Biochemist: How does a small helical protein grip a surface where acidic side chains, which favor water, lie among nonpolar ones and exposed backbone? That is the problem posed by this site on an archaeal Toprim domain-containing protein.

Target: MGHSNRSFPSNDRELLEAIDGWIEDVNMLDEGTVILVEGMKDTTALRTLGVVHPIVEVNKGRNMFDLVSDLRSEGCVNLVILTDWDRTGGIIASRIRKACSRLGVDYDLDRRRELSFLVGKWISCVESLPVFISHLDR

Starting 79-residue minibinder: SRRRRRMRESLRLFVRIIRLLAGVSSEEARELKKETDEIQEKLVEAKRERASAEVYEKIYKEIQKLLEKVEELVKREAQ

A model of the two together, with the target as the first chain:
């Protein structure tokens, strides 16, 4: 466990509140929002936290242009990109962003940026978020 | 709008239920977690279908009833 903040009882509460705010902000995004993650464990984690938007798992071998085009044809108007905030996840996010730009589909990288800013010191993916929260909420 | 306000209120209470139940592990808690899963499926569908204010109002009332049960359980188990 890489959590080094033993002096954080009030900081832990602020961090928990910020994470709760992040969940609320995500849930309040407009209908037609689809969340893109790397795998099933990310999906499970987001559902465990109460996220209610449709979630689609990115197939790394799939053409991102085809993925975004299919999502647009199904009614998606905003793609929230929540790939891992590591090198590979950043490459995937960039590919999705470029496809969105080419196809004129709105995308959101702010949710990923905000989450990684809050917790990136300790974890690199949404998959780890429920366990991380459980360690803060003791 | 009324639809968005009720939606926001529903989602806030729903996340509170999830957080409260994470701290308990009894058989009663497991039954309430099943109810929570059912409500989550309704919220996911409501978002997907761009559901009406009336749909969110019904879900909100279900969430309020579940929250009461969860708060009572947490209170009893804290004793």
């Amino acid at each position: 466990m890489g959590h080094s903040n033993r002096s954080f009882p009030s900081n832990d509460r602020e961090l928990l509140e910020a994470i709760d705010g992040w969940i609320e902000d995500v849930n309040m995004l407009d209908e037609g929002t689809v969340i893109l993650v790397e795998g099933m464990k990310d999906t499970t984690a987001l559902r465990t936290l109460g996220v209610v938007h449709p979630i689609v798992e990115v197939n790394k071998g799939r053409n991102m242009f085809d993925l975004v085009s299919d999502l647009r044809s199904e009614g998606c108007v905003n793609l929230v990109i929540l790939t891992d905030w590591d090198r590979t996840g950043g490459i995937i996010a960039s590919r999705i962003r470029k496809a969105c730009s080419r196809l004129g589909v709105d995308y959101d990288l702010d949710r990923r940026r905000e989450l990684s800013f809050l917790v990136g010191k300790w974890i690199s993916c949404v998959e780890s978020l429920p366990v991380f929260i459980s360690h803060l909420d003791r | 709008s009324r639809r968005r306000r009720r939606m926001r209120e529903s989602l806030r209470l729903f996340v509170r239920i999830i957080r409260l139940l994470a701290g308990v592990s009894s058989e009663e808690a497991r039954e309430l977690k099943k109810e929570t899963d059912e409500i989550q499926e309704k919220l996911v569908e409501a978002k997907r279908e761009r559901a009406s204010a009336e749909v969110y109002e019904k879900i909100y009332k279900e969430i309020q009833k579940l929250l009461e049960k969860v708060e009572e359980l947490v209170k009893r188990e804290a004793q």

Structural biologist: The binder faces it mainly with its first two helices. Every structure and binding outcome here is computed rather than measured.

Biochemist: What happens with glutamine in place of both Met7 and Arg8, in the binder's first helix?

Structural biologist: Predicted affinity falls sharply. Arg8 originally rests against the target's Met28, which Met7 only grazes. The variant cannot be placed reliably, and neither mutation can be blamed alone.

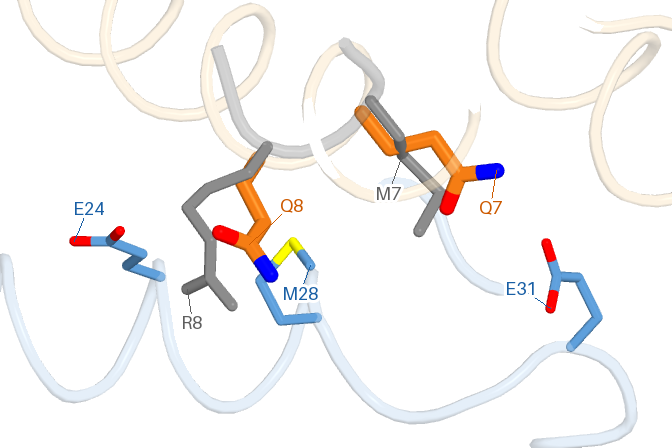
Glutamines at 7 and 8, overlaid on the earlier pose near target Glu24, Met28 and Glu31, with old side chains gray, new ones orange and target residues blue. In every panel, a dashed line is a polar contact in that particular model; the text goes by what most predictions agree on, which may be fewer bonds.

Biochemist: Tyrosine in place of Val15, on the same helix?

Structural biologist: The modelled interface improves greatly, making this the running best. Valine hardly reaches the target, whereas tyrosine lies against its Asp20, Ile23 and Glu24 and hydrogen-bonds to Asp20. The ring probably fills empty space. Binder Arg19 also gains a salt bridge to target Asp137, while Arg12 loses one to Glu24.

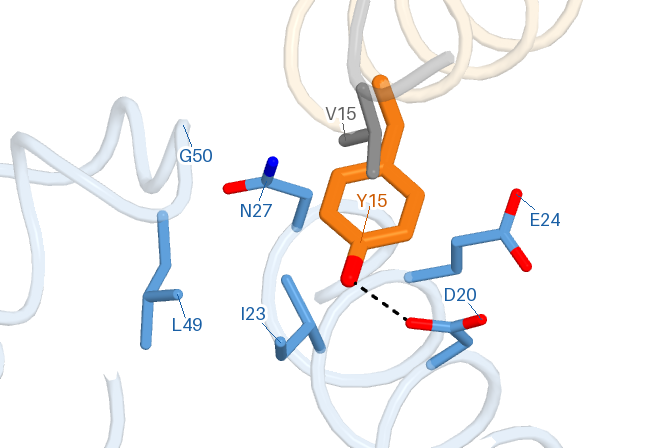
Tyrosine in place of Val15, near target Asp20, Ile23 and Glu24.

Biochemist: Asparagine in place of Arg3 and leucine in place of Ile18, both in helix one?

Structural biologist: That pair badly underperforms in silico. Neutral asparagine gives up the salt bridge to target Glu31, and leucine, branching differently, loosens the fit against target Leu49 and Gly50. Either could matter.

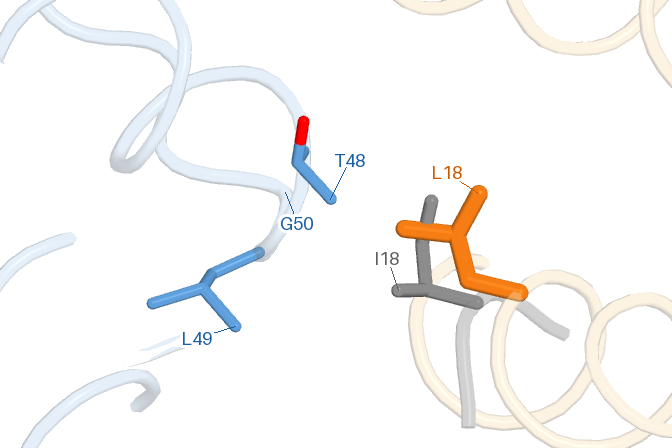
Leucine in place of Ile18, near target Thr48, Leu49 and Gly50.

Biochemist: Glutamate in place of Phe14 in helix one, with arginine in place of Lys47 in helix two?

Structural biologist: The modelled interface deteriorates severely. Glutamate scarcely covers target Gly50, where the ring sat. Arginine keeps lysine's charge but loses its hydrogen bonds to the backbone of target Asn27 and Leu29.

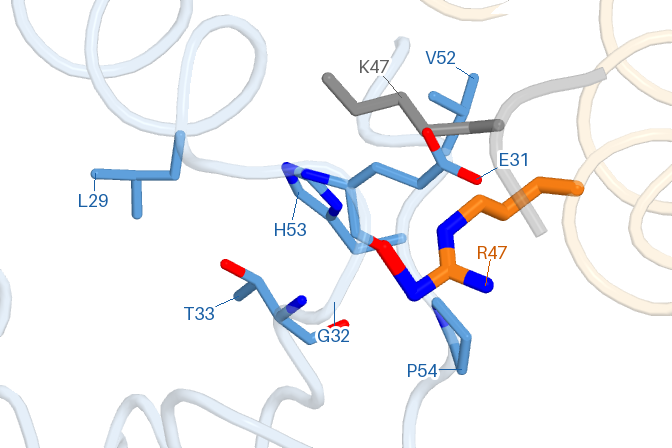
Arginine in place of Lys47, near target Leu29, Glu31, Val52 and His53.

Biochemist: In helix three, arginine in place of Gln64 and tyrosine in place of Glu71?

Structural biologist: Predicted affinity falls. Neither position touches the target consistently, before or after, so contacts don't explain it.

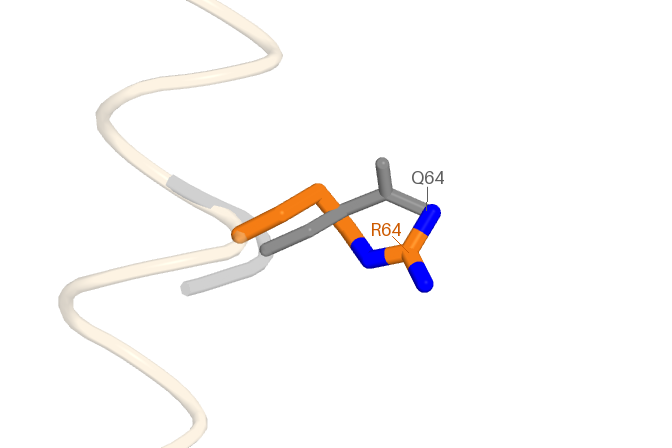
Arginine in place of Gln64, with no target residue close enough to draw.

Biochemist: Lysine in place of Arg3, with glutamate in place of Lys58 in helix three?

Structural biologist: This outperforms the running best in silico and replaces it. Lysine preserves the salt bridge to target Glu31, while position 58 stays off the interface. Binder Arg50 gains a hydrogen bond to the target's Gly75 backbone, and binder Tyr56 one to Glu31. Which mutation helps is unclear.

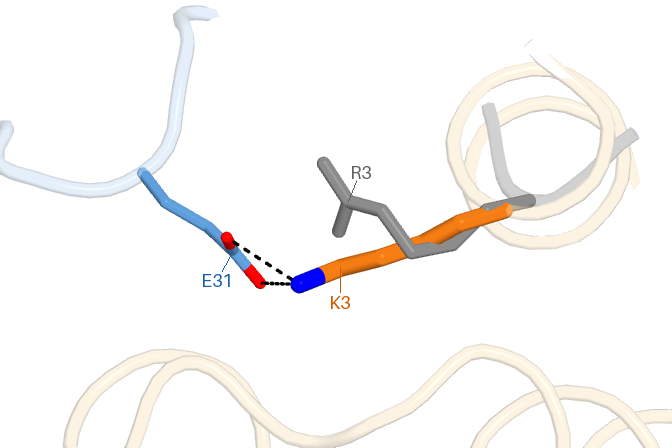
Lysine in place of Arg3, near target Glu31.

Biochemist: Aspartate in place of Lys3, and tyrosine in place of Arg50, in the loop after helix two?

Structural biologist: Predicted affinity falls steeply. Aspartate loses the bridge to target Glu31, which probably repels it. Tyrosine still leans on Glu31 but lacks the bond to Gly75.

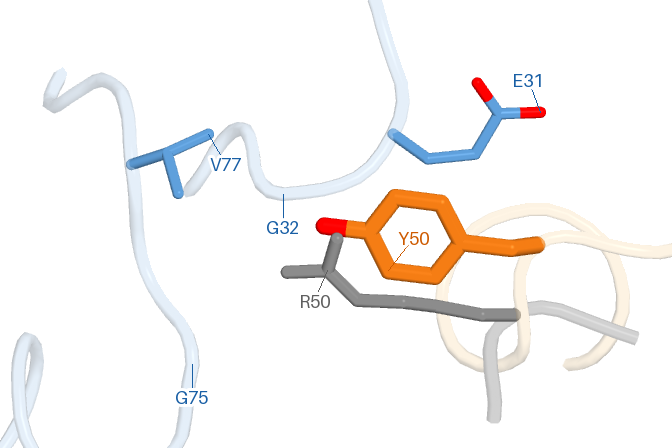
Tyrosine in place of Arg50, near target Glu31 and Gly75.

Biochemist: Asparagine in place of Leu11 in helix one, and alanine in place of Leu43 in helix two?

Structural biologist: The variant underperforms heavily in silico, with no dependable binding arrangement. Both leucines cover target Val52, and Leu11 also meets Asn27 and Met28. A polar amide and a lone methyl group plausibly leave that nonpolar center poorly buried.

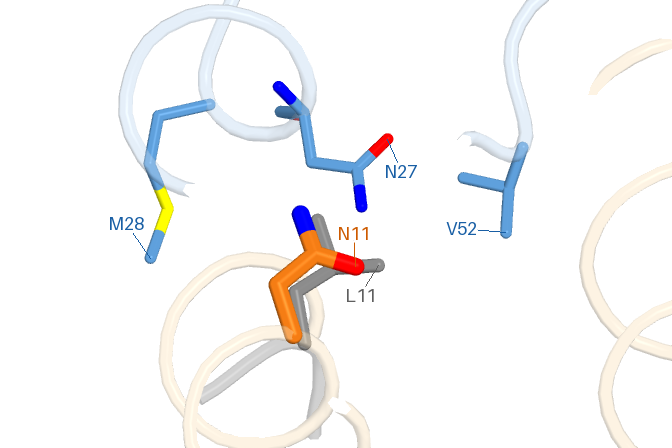
Asparagine in place of Leu11, overlaid on the earlier pose near target Asn27, Met28 and Val52.

Biochemist: Tryptophan in place of Leu43, with histidine in place of Arg50?

Structural biologist: The modelled interface deteriorates markedly. Tryptophan meets target Met28 instead of Val52, and histidine has no lasting contact. Binder Arg8 gains salt bridges, but Lys3 and Arg4 lose theirs and Leu11 leaves Val52. The bulky ring may be displacing the binder.

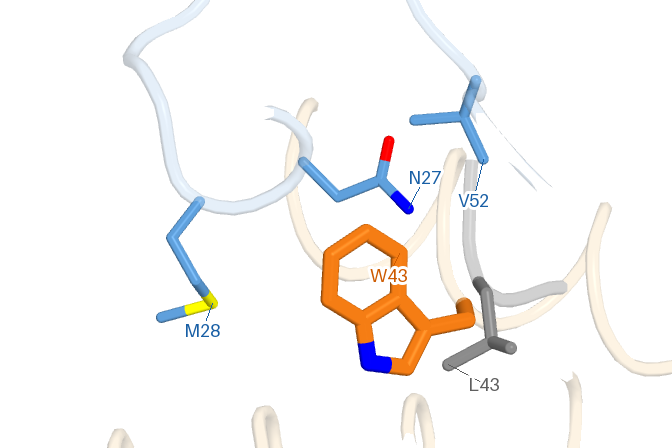
Tryptophan in place of Leu43 near target Asn27, Met28 and Val52, with the old binder overlaid on the new pose.

Biochemist: Histidine in place of Arg8 and phenylalanine in place of Tyr15?

Structural biologist: Predicted affinity holds about level, so the running best stays. Histidine still touches target Met28. Phenylalanine covers Asp20, Ile23 and Glu24 without the hydrogen bond, suggesting that filling the space matters more than the hydroxyl.

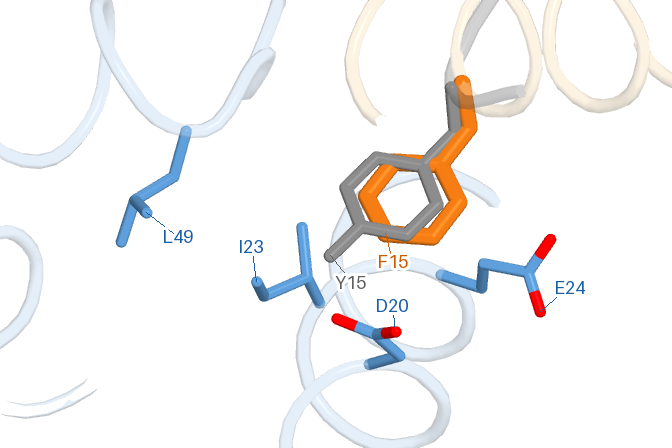
Phenylalanine in place of Tyr15, near target Asp20, Ile23 and Glu24.

Biochemist: Histidine in place of Arg50, with arginine in place of Tyr56 in helix three?

Structural biologist: Predicted affinity falls a long way, and the binder's placement becomes uncertain. Both original residues engage target Glu31, and Arg50 also bonds to Gly75. Moving a positive charge to 56 apparently cannot substitute.

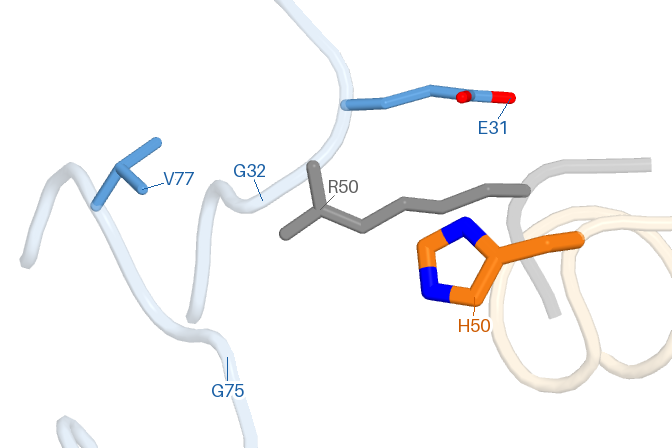
Histidine in place of Arg50, near target Glu31 and Gly75.

Biochemist: Tyrosine in place of Lys47 and isoleucine in place of Arg50?

Structural biologist: They underperform by a wide margin in silico, yielding no trustworthy complex. Two flexible, positive side chains that hydrogen-bond to the target's backbone disappear together, probably a costly loss beside its acidic loop.

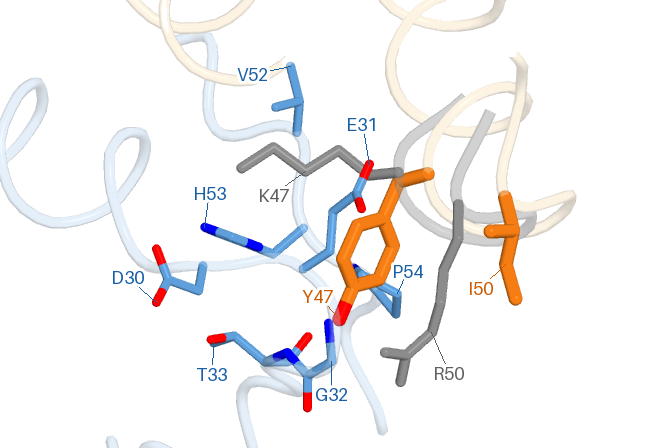
Tyrosine at 47 and isoleucine at 50, overlaid on the earlier pose near target Asp30, Glu31, Val52 and His53.

Biochemist: Glutamate in place of Lys47, alone?

Structural biologist: The modelled interface deteriorates drastically, with no settled placement, and this round isolates the position. Lysine donates hydrogen bonds to the backbone of target Asn27 and Leu29. A carboxylate cannot, and nearby Asp30 and Glu31 probably repel it.

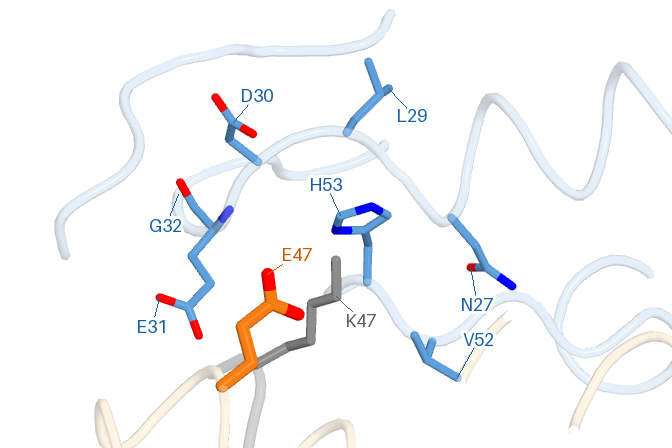
Glutamate in place of Lys47, overlaid on the earlier pose near target Asn27, Leu29, Asp30 and Glu31.

Biochemist: Lysine in place of Arg8 and aspartate in place of Tyr15?

Structural biologist: Predicted affinity falls dramatically, and the docking is unreliable. Aspartate replaces a snug ring with negative charge beside target Asp20 and Glu24. That is a likely cause, though the Met28 contact at position 8 may suffer too.

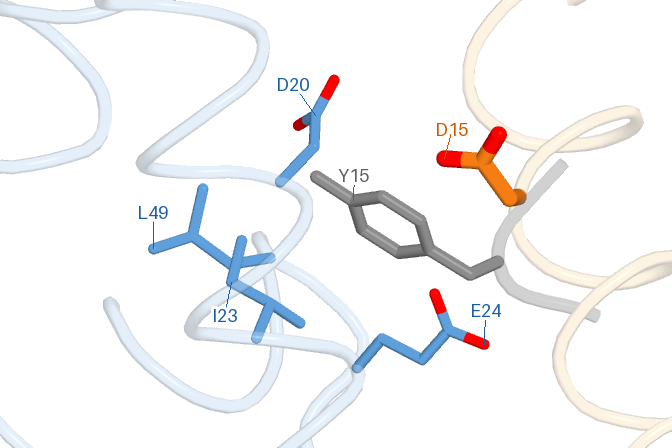
Aspartate in place of Tyr15, near target Asp20, Ile23 and Glu24.

Biochemist: Lysine in place of Arg8, with tryptophan in place of Arg19 in helix one?

Structural biologist: This severely underperforms in silico, leaving the binding geometry unresolved. Arg19 bridges target Asp20 and Asp137, which uncharged tryptophan cannot do. Lysine at 8 is never tested alone, so its share is unknown.

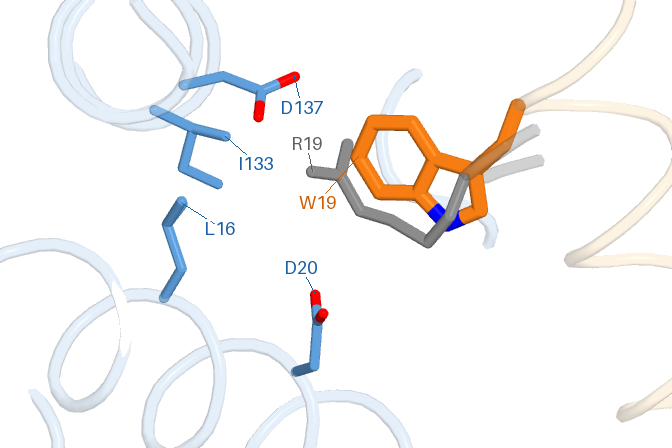
Tryptophan in place of Arg19, near target Leu16, Asp20, Ile133 and Asp137.

Biochemist: Aspartate in place of Lys3, with leucine in place of Ile18?

Structural biologist: The modelled interface deteriorates substantially. Again the bridge to target Glu31 goes, and leucine only skims Leu49 and Gly50. As before, the two effects cannot be separated.

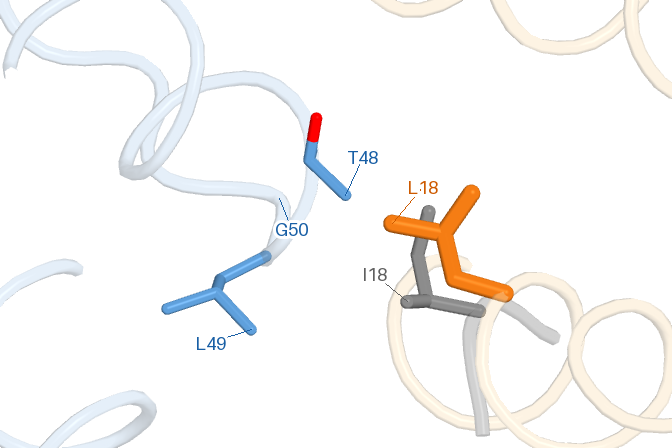
Leucine in place of Ile18, beside target Thr48, Leu49 and Gly50.

Biochemist: Isoleucine in place of Val44 in helix two, and alanine in place of Glu62 in helix three?

Structural biologist: Predicted affinity rises, and both carry into the new running best. Isoleucine keeps valine's contact with target Val52 and also reaches target Arg47. Its extra carbon may explain the gain, although position 62, off the interface, could contribute indirectly.

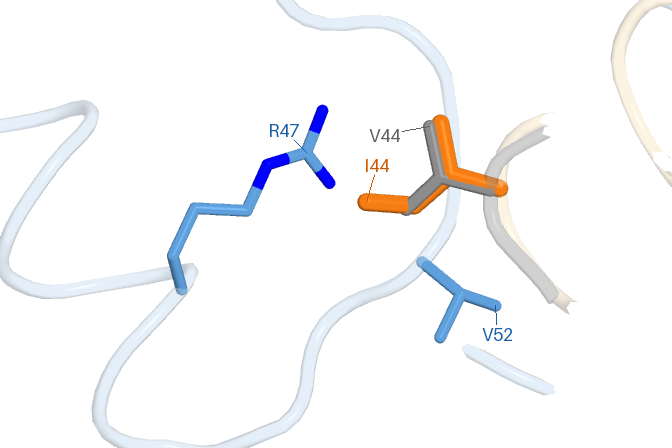
Isoleucine in place of Val44, near target Arg47 and Val52.

Biochemist: Tyrosine in place of Leu11 and lysine in place of its neighbor Arg12?

Structural biologist: The modelled interface is essentially no better or worse, so neither is kept. Tyrosine covers target Asn27, Met28 and Val52 as leucine does, and lysine settles against Glu24. Gains elsewhere, including a bridge from binder Arg8 to Glu24, may be offset by lost contacts with target Gly50.

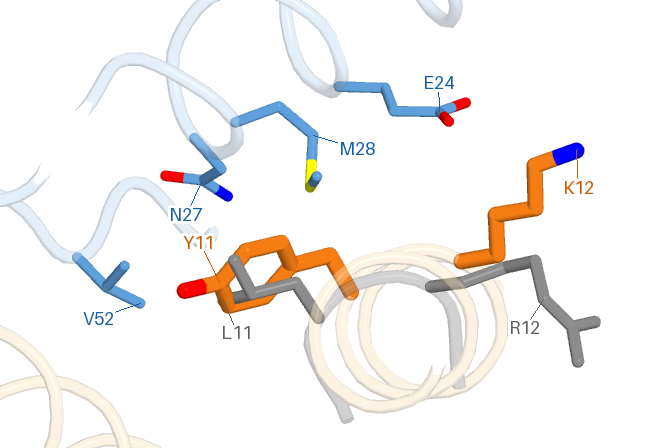
Tyrosine at 11 and lysine at 12, near target Glu24, Asn27, Met28 and Val52.

Biochemist: Tyrosine in place of Leu11, with isoleucine in place of Tyr15?

Structural biologist: The pair outperforms the running best in silico and is kept. Tyr11 retains leucine's partners, while isoleucine covers target Asp20, Ile23 and Glu24 without a hydrogen bond. Binder Arg4 gains a bond to the Met28 backbone, though Arg19 loses its Asp137 bridge. Perhaps the ring fits better at 11 with a smaller neighbor at 15, but neither mutation is isolated.

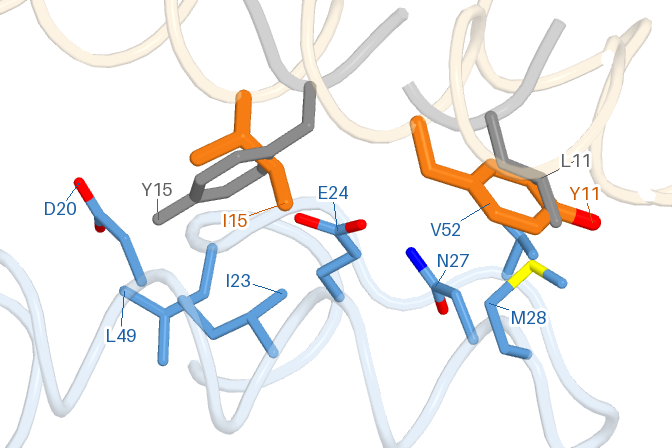
Tyrosine at 11 and isoleucine at 15, near target Asp20, Ile23, Glu24, Asn27, Met28 and Val52.

Biochemist: Which design is best overall?

Structural biologist: That one, carrying Lys3, Tyr11, Ile15, Ile44, Glu58 and Ala62. It far outperforms the start in silico, with a confidently predicted interface.

Final design: SRKRRRMRESYRLFIRIIRLLAGVSSEEARELKKETDEIQEKLIEAKRERASAEVYEEIYKAIQKLLEKVEELVKREAQ

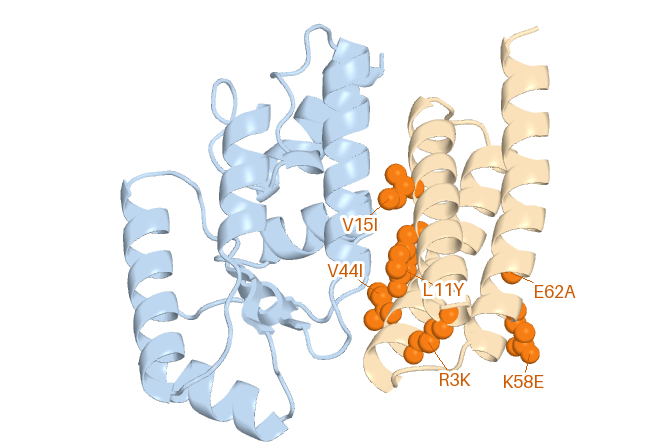
The final complex, target pale blue and binder pale orange, with side chains that differ from the start as orange spheres.

Biochemist: So what does this target want?

Structural biologist: The predictions favor a close-fitting nonpolar center ringed by positive charge. Around target Val52, the binder is best served by leucine or tyrosine at 11, leucine at 43 and isoleucine at 44. Position 15 suits a largely nonpolar side chain bigger than valine, and Phe14 covers target Gly50.

At the rim, binder positions 3, 4, 8, 12 and 19 pair lysine or arginine with the target's acids, while Gln40, Lys47 and Arg50 hydrogen-bond to its backbone. The predictions most clearly disfavor an acid at 47. Paired mutations also caution against acids at 3, 14 or 15, leucine at 18, much smaller or larger residues at 43, and replacing Arg19 or Arg50.